Client: What is the target?

Consultant: A YbaK/aminoacyl-tRNA synthetase-associated domain-containing protein from an uncultured bacterium. The site combines helices, strands and loops, with exposed aromatic side chains among charged ones.

Client: The target sequence is: MSDNHLRIKSILEELSIRFEEIEHEINHTCEESKKFRDDQWLVWLWSKNIVFHCKWKFYLVVTHWDKQIKARNFKKVFWSKDIRFASQEEITPIIGSMIWSIPPFGFLDNEIMIFVDAEIFKHGFFIFNPSIPTRSIRIPSRELKRIYWSLENEVRYFMHEDEKFEILSDSDVAEQIPYN

The starting binder, a nanobody, is: QVQLQESGGGLVQAGGSLRLSCAASGHTSDIYAMGWFRQAPGKEREFVGAIELETDYPSYADSVKDRFTISRDNAKNTVYLEMNNLKPEDTAVYYCAALSADAFTVTRGGAGTYWGQGTQVTVSS

Structure prediction before any mutation:
């Protein structure tokens, strides 16, 4: 299925999640991109969504554009040295998008495991591409937890601070990612 | 319908300070963020700073970071922009903006935003 955009909007509507969507031109430099987004009222947190491959499985990492996430951060989580970024050829059949417009949800594959940066929830809003690089959707960041709760995919939350990487336990999630 | 009223603009010398206020009225229960934009003569409107009302989390344009502070009063529905160490390039009409939940379901540029009438800030050298 190639229309992640429609699935994303359907999920948002079914969960009664308020959202805004705009059209814009594709990318500029990081600094220029922030100014252009701010001037469009698209402030706070832009997503960065990365697909890794490890042990014949694929993993989606959902974080923000300022964060540098490296495959080695996940070596202990996967108990493997064979972690790498997925190629475009691998991403297309799983997600149905280009690497630079991978959405945080809305793809059909329910076996891909999703790792979500808990720092996202320290901000009021989360902004992402819905598989269309000229479109951005903004949601209240707390709603992302409700979205992931509604999916069949396995979802885990992580902290990445001061070069330490840690998968959060259920109790840490409740403490650091409050529903309210 | 939401109405926004700015106040606090005026003339100030470089290095000085000024505090802008924006009061929201009308159907304000669905406003989730308020903030400030500015427009100098001959330039396009640019973002200055904003605050999310549920979390009080602020965001600032790089050009004003560390000089401007956005805050919200206990009076509710009023947002302030405290401008310090003002420079002549800060001269502009400052507009209050409110992002409303009513607009979240509409896809288009500028949808969901309510604007004030603007208040002039002039920084003399």
């Amino acid at each position: 299925m190639s229309d992640n955009h429609l699935r994303i909007k359907s999920i948002l509507e079914e969960l009664s999640i308020r959202f805004e969507e705009i059209e814009h031109e594709i990318n500029h430099t990081c600094e220029e991109s922030k100014k252009f987004r701010d001037d469009q009222w698209l402030v706070w947190l832009w997503s960065k969504n990365i697909v890794f491959h490890c042990k014949w499985k694929f993993y989606l990492v959902v974080t923000h554009w300022d964060k540098q996430i490296k495959a080695r951060n996940f070596k202990k989580v996967f108990w493997s040295k064979d972690i790498r970024f997925a190629s475009q050829e691998e991403i297309t059949p799983i997600i149905g998008s280009m690497i630079w417009s991978i959405p945080p949800f809305g793809f059909l594959d329910n076996e891909i495991m999703i790792f979500v940066d808990a720092e996202i929830f320290k901000h009021g809003f989360f902004i992402f591409n819905p598989s269309i690089p000229t479109r951005s959707i903004r949601i209240p960041s707390r709603e992302l937890k409700r979205i992931y709760w509604s999916l069949e995919n396995e979802v885990r939350y992580f902290m990445h601070e001061d070069e330490k990487f840690e998968i959060l336990s259920d109790s840490d999630v409740a403490e650091q990612i409050p529903y309210n | 319908q939401v109405q926004l009223q700015e106040s606090g603009g005026g003339l100030v010398q470089a290095g000085g300070s000024l505090r802008l206020s924006c009061a929201a009225s009308g159907h304000t229960s669905d406003i989730y963020a308020m903030g400030w934009f500015r427009q100098a003569p001959g330039k396009e409107r640019e973002f200055v700073g904003a605050i999310e009302l549920e979390t009080d989390y602020p965001s600032y344009a790089d050009s004003v970071k560390d000089r401007f502070t956005i805050s919200r009063d206990n009076a509710k529905n009023t947002v302030y922009l405290e401008m310090n160490n003002l420079k002549p390039e800060d001269t502009a009409v400052y507009y209050c903006a409110a992002l409303s939940a009513d607009a979240f379901t509409v896809t288009r540029g500028g949808a969901g935003t309510y604007w004030g009438q603007g208040t002039q800030v002039t920084v003399s050298s």

How do they meet?

Consultant: Numbering each chain sequentially, the binder's framework and CDR loops gather around target Trp41 and Trp44, while CDR3 also reaches target Arg18, Phe19 and Phe125. All structures and outcomes here come from computation, not experiment. Each candidate makes substitutions in the binder and is compared with the baseline, the best design so far.

Client: Does the Glu52Arg, Ala101Phe candidate bind less or more avidly than the baseline?

Consultant: Less avidly, by prediction. Glu52 in CDR2 lies against target Trp44 and hydrogen-bonds to the target's Gly124 backbone, while Ala101 in CDR3 grazes target Arg18. A longer, positive arginine may disrupt the CDR2 fit, but the candidate has no reliable placement to confirm that.

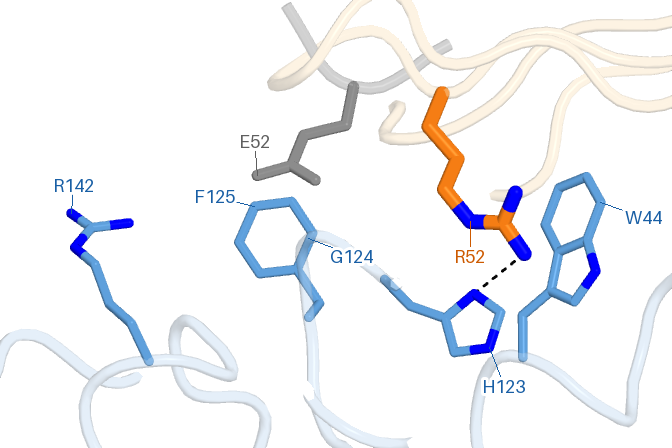
Glu52Arg near target Trp44, His123 and Gly124, with the old side chain gray, the new one orange and target residues blue. Only one of the repeated predictions is pictured each time, with dashes for its possible hydrogen bonds; the text counts only contacts that most of the models share.

Client: Is the binder improved by Gly35Lys with Thr105Val?

Consultant: It appears not; predicted binding worsens. Gly35 in CDR1 sits at the edge of target Trp41, and Thr105 in CDR3 brushes target Phe19. Lysine might crowd a space that glycine leaves open, though the new arrangement is too uncertain to tell.

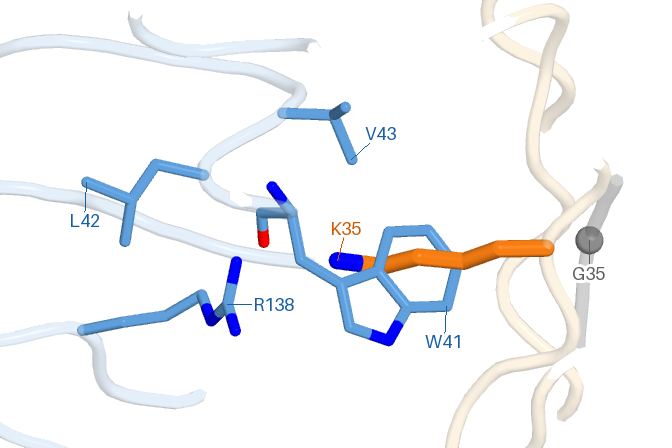
Gly35Lys overlaid on the earlier pose, near target Trp41 and Val43.

Client: Do Tyr32Lys and Glu52Asn weaken or strengthen binding?

Consultant: They are predicted to weaken it, and no dependable pose emerges. Tyr32 in CDR1 loses the ring that rests on target Phe125, and position 52 becomes shorter and neutral beside target Trp44. Either could be responsible.

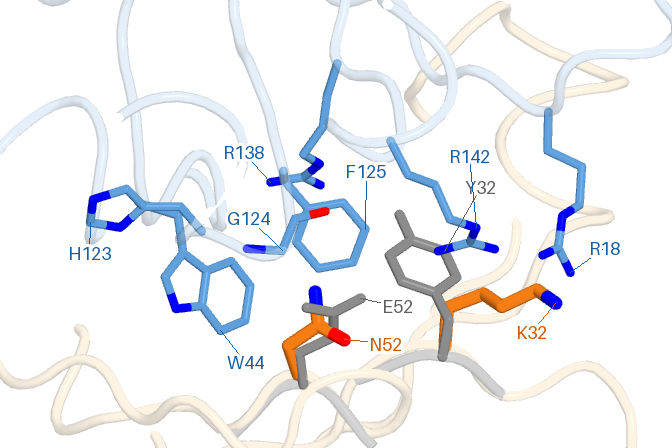
Glu52Asn and Tyr32Lys overlaid on the earlier pose, near target Trp44, Gly124 and Phe125.

Client: After Phe104Ala and Ala111Val in CDR3, does the binder hold more or less avidly?

Consultant: Apparently neither; computed binding is about unchanged, so the baseline stays. Phe104 covers target Arg18, Phe19 and Phe125, whereas alanine only skims Phe19. Position 111 loses its faint contact with target Glu20. The ring at 104 seems dispensable despite its contacts.

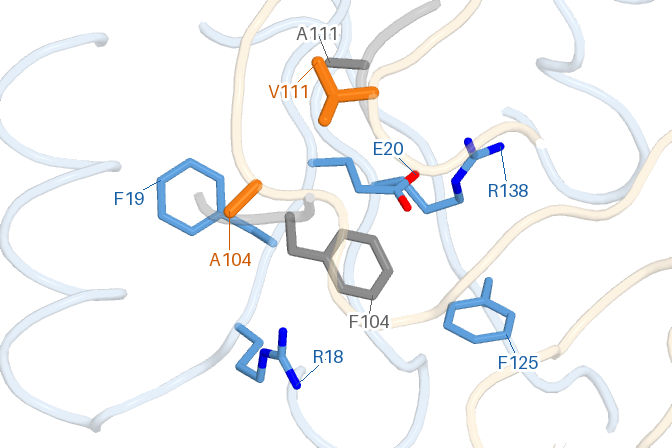
Phe104Ala and Ala111Val near target Arg18, Phe19, Glu20 and Phe125.

Client: Does binding get worse or better with Pro58Val, Ser59Thr and Leu99Gly?

Consultant: Worse, the predictions say, with no trustworthy placement. In CDR2, Ser59 meets target Trp44 and Pro58 borders it; in CDR3, Leu99 meets target Trp41 and Arg138. Added branching and a lost side chain could disturb the fit at both tryptophans.

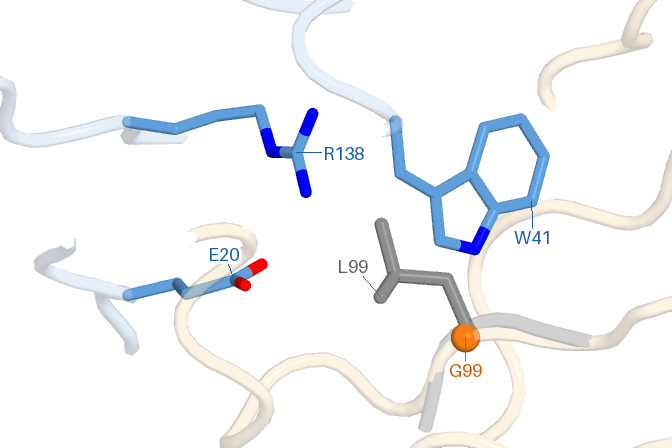
Leu99Gly overlaid on the earlier pose, near target Trp41 and Arg138.

Client: Predict the consequence of Ala101Phe and Gly110Ala for target engagement.

Consultant: Probably stronger engagement, making this the new baseline. Where alanine scarcely reaches target Arg18, Phe101 nestles against Arg18, Phe125 and Pro140, a patch suited to a broad nonpolar ring. Position 110 makes no lasting contact either way, so I infer that Phe101 matters more.

Binder Asp30 also gains a salt bridge to target Arg18, and Tyr32 a hydrogen bond to target Glu20, although some contacts with target Trp41 and Phe19 go. In hindsight, Glu52Arg looks the likelier problem in the first candidate.

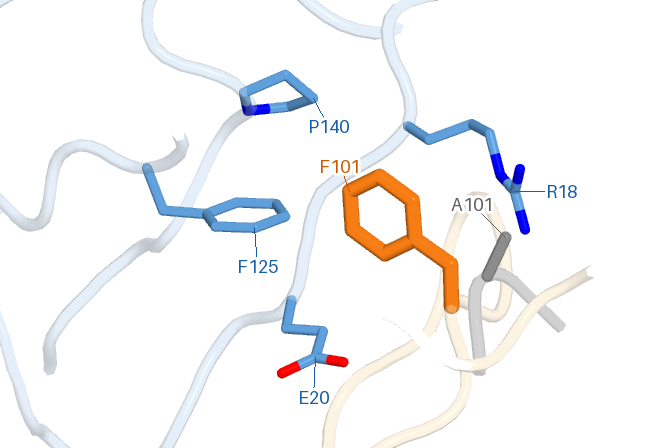
Ala101Phe beside target Arg18, Phe125 and Pro140.

Client: Does the Leu99Ala, Phe101Gln candidate bind less or more avidly than the baseline?

Consultant: Less avidly, as modelled. Ala99 still meets target Trp41, but Gln101 leaves target Phe125 and Pro140 and only grazes Arg18. Binder Asp30 loses its salt bridge too. A flexible polar amide seems a poor replacement for the ring.

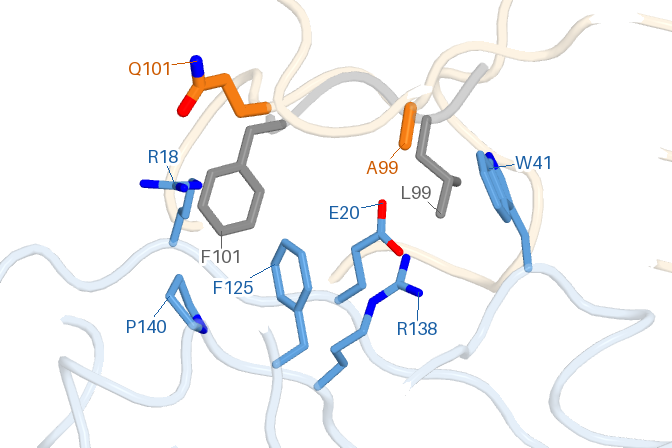
Phe101Gln and Leu99Ala near target Arg18, Trp41, Phe125 and Pro140.

Client: Is the binder improved by Ile51Thr, Asp102Asn and Ala110Met?

Consultant: It appears so in the predictions, and they enter the baseline together. Met110 reaches target Gln40 and Trp41, which alanine does not, and its pliable nonpolar chain suits an aromatic surface. Asn102 sheds a negative charge and approaches target Phe19 and the acidic Glu20. Position 51 remains marginal to target Trp44. The credit cannot be apportioned.

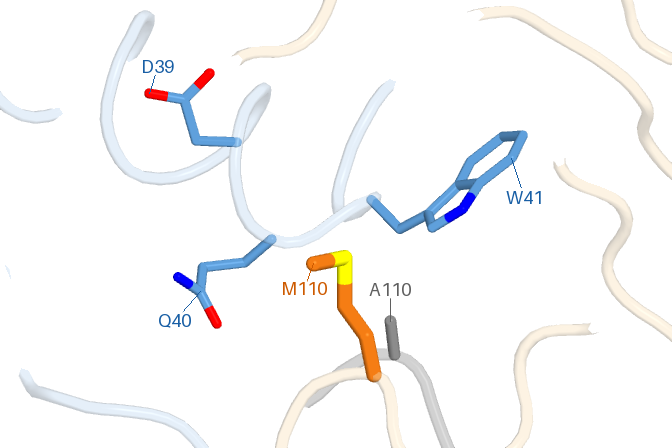
Ala110Met beside target Gln40 and Trp41.

Client: Do Phe101Ala and Met110Gly weaken or strengthen binding?

Consultant: They weaken it, by computation, and the binder shifts. Position 101 trades its nonpolar patch for a backbone hydrogen bond to target Arg138, while Gly110 lets go of target Gln40 and Trp41. Binder Asp30 and Tyr32 lose their bonds to target Arg18 and Glu20. New contacts, including Glu52 with target His123, apparently fail to compensate.

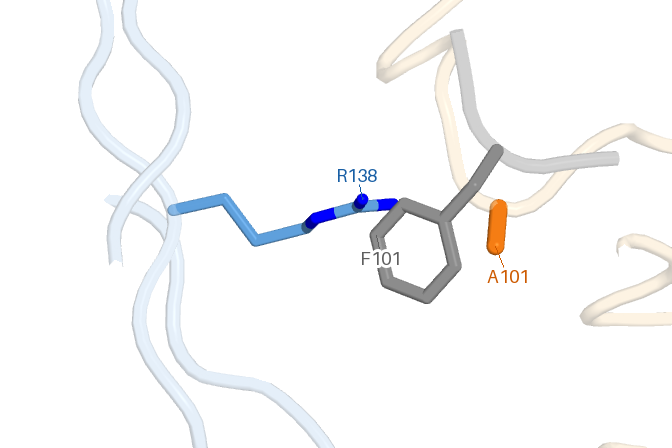
Phe101Ala near target Arg138, with the old binder overlaid on the new pose.

Client: After Glu52Phe and Thr113Trp, does it bind more or less avidly?

Consultant: Far less avidly, the modelling suggests, with no credible pose. Glu52 already adjoins target Trp44, and Thr113 in CDR3 adjoins target Trp41, so large rings may not fit. Every replacement of Glu52 so far accompanies a setback, though always alongside another substitution.

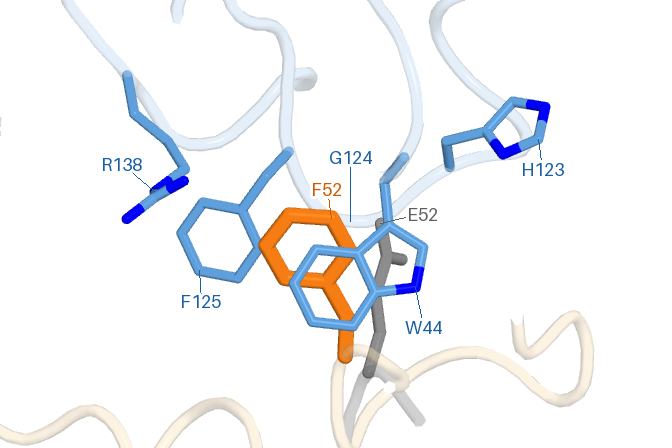
Glu52Phe overlaid on the earlier pose, near target Trp44, His123 and Phe125.

Client: Does binding get worse or better with Leu99Arg and Met110Gly?

Consultant: Most likely neither; the prediction is about level, and the baseline stands. Arg99 keeps contact with target Trp41 and adds a salt bridge to target Glu20, but sits near the target's similarly charged Arg138. Position 110 loses its contacts, and binder Gly109 its backbone bond to target Glu23. Gains and losses may cancel.

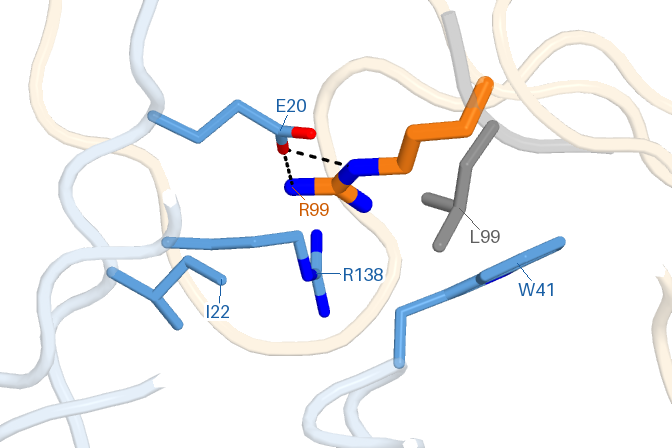
Leu99Arg among target Glu20, Trp41 and Arg138.

Client: Predict the consequence of Asn102Tyr, Thr105Leu and Met110Gly.

Consultant: Probably much weaker engagement, with the placement unresolved. Asn102 and Thr105 lightly contact the target's Phe19 to Glu21 stretch, and Met110 covers target Gln40 and Trp41. Since Met110Gly also occurs in a level candidate, I suspect the added bulk at 102 or 105.

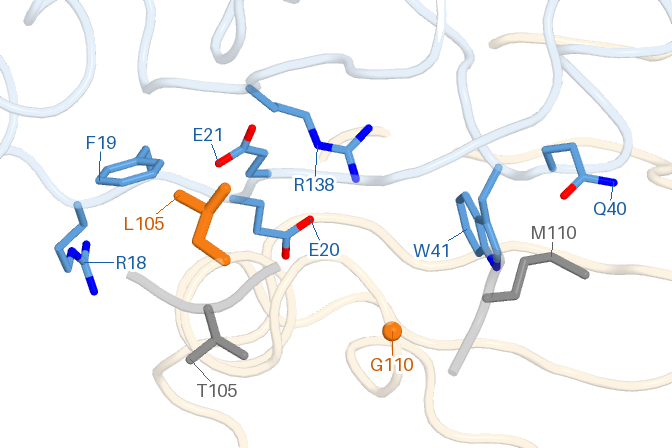
Thr105Leu and Met110Gly overlaid on the earlier pose, near target Glu21, Gln40 and Trp41.

Client: Does the Ala50Asp, Ala103Gly candidate bind less or more avidly than the baseline?

Consultant: Much less avidly, by prediction, and without a convincing pose. Ala50 in CDR2 is tucked against target Trp41 and Trp44, where burying a charge should be costly. Ala103 forms a backbone hydrogen bond with target Phe19, which a more flexible glycine might loosen.

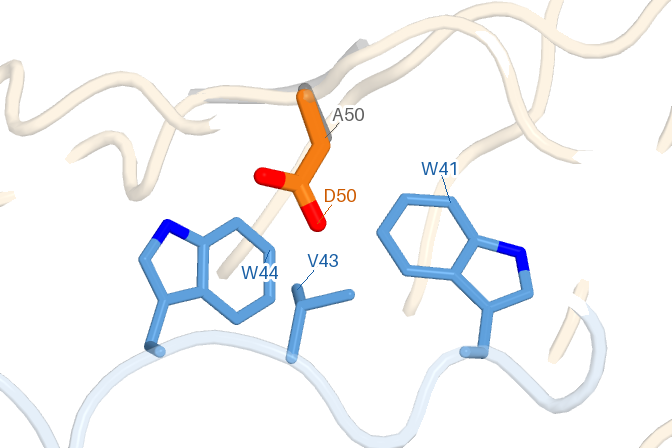
Ala50Asp overlaid on the earlier pose, near target Trp41, Val43 and Trp44.

Client: Is the binder improved by Leu99Ala with Phe104Pro?

Consultant: It appears so; predicted binding improves, and both carry forward. Ala99 retains contact with target Trp41. Phe104, by now resting on target Glu13, becomes a proline that skims target Lys9. Binder Asn102 gains contact with target Glu20 and a hydrogen bond to the Glu21 backbone, and binder Val106 meets target Ile22, although Tyr57 loses a bond to target Trp44 and Ala97 leaves target Trp41.

Proline may stiffen CDR3 in a useful shape. This result also points to Phe101Gln as the trouble in the earlier Leu99Ala candidate.

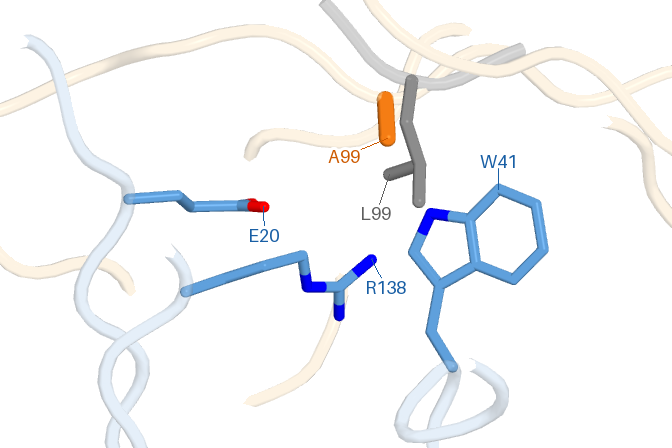
Leu99Ala near target Glu20, Trp41 and Arg138.

Client: Do Asp30Asn, Tyr32Arg and Asn102Asp weaken or strengthen binding?

Consultant: Modelled binding weakens. The salt bridge from position 30 to target Arg18 becomes a hydrogen bond. Arg32 keeps target Phe125 but loses tyrosine's hydrogen bonds to target Glu20 and Arg138. Asp102 gives up its bonds to the target's Phe19 and Glu21 backbone, perhaps repelled by Glu20, and binder Ala103 and Val106 lose contacts along the same stretch.

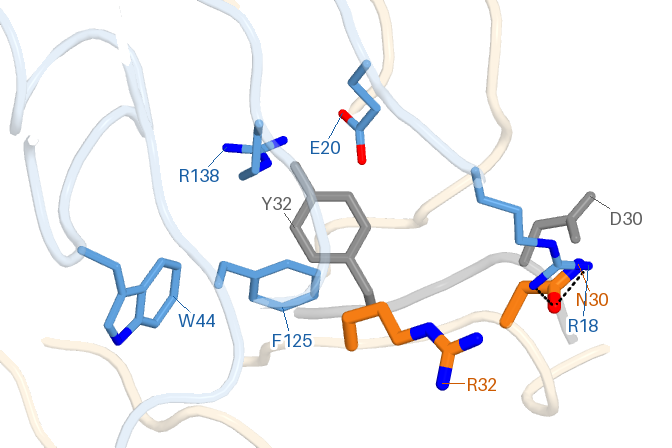
Tyr32Arg and Asp30Asn near target Arg18, Glu20, Phe125 and Arg138.

Client: After Thr105His and Thr113Ile, does it bind more or less avidly?

Consultant: More avidly, it seems from the predictions, so both are kept. Ile113 stays against target Trp41, replacing a hydroxyl with hydrocarbon that may suit the ring better. Binder Tyr32 gains a hydrogen bond to that tryptophan, and Ala33 now touches it. His105, like threonine, only brushes target Glu21, so the contacts reveal little about its role.

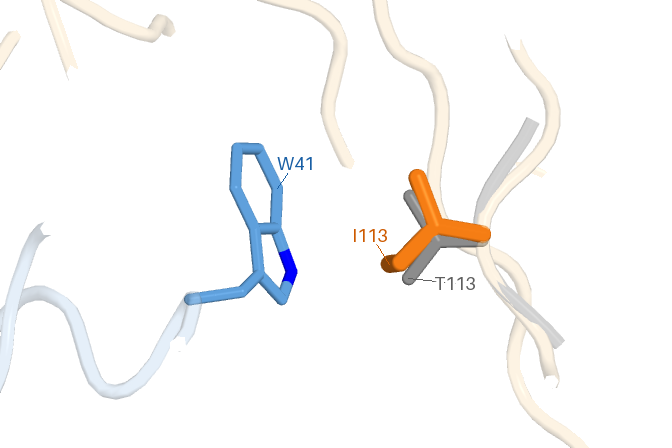
Thr113Ile beside target Trp41.

Client: Which design is best overall?

Consultant: That last candidate. It is predicted to bind far better than the start, with moderate confidence in its interface. It carries Ile51Thr, Leu99Ala, Ala101Phe, Asp102Asn, Phe104Pro, Thr105His, Gly110Met and Thr113Ile.

Its sequence is: QVQLQESGGGLVQAGGSLRLSCAASGHTSDIYAMGWFRQAPGKEREFVGATELETDYPSYADSVKDRFTISRDNAKNTVYLEMNNLKPEDTAVYYCAAASFNAPHVTRGMAGIYWGQGTQVTVSS

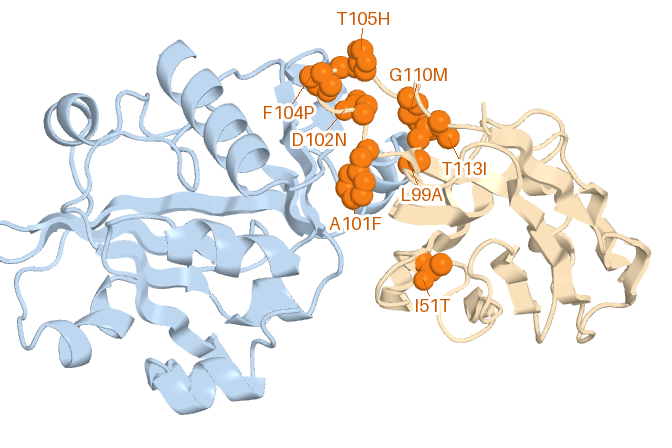
The final complex, with the target pale blue, the binder pale orange and side chains that differ from the start as orange spheres.

Client: What does this target want from a binder?

Consultant: The predictions favor largely nonpolar cover for target Trp41 and Trp44: small binder residues at 33 and 50, aromatics at 37, 47 and 57, and Ile113. Met110 and Ala99 fit there too, though both positions allow alternatives. They favor a ring at binder 101 against target Arg18, Phe19, Phe125 and Pro140, supported by an acid at 30 and tyrosine at 32 for polar bonds.

They also favor CDR3 running along the target's Phe19 to Glu23 backbone, with neutral Asn102, Pro104 and backbone bonds from 102, 103, 107 and 109.

Because substitutions come in groups, the cautions are inferences. The predictions favor keeping Glu52 and Phe101, and avoiding charge at 35 or 50, an acid or bulky ring at 102, and an oversized side chain at 113.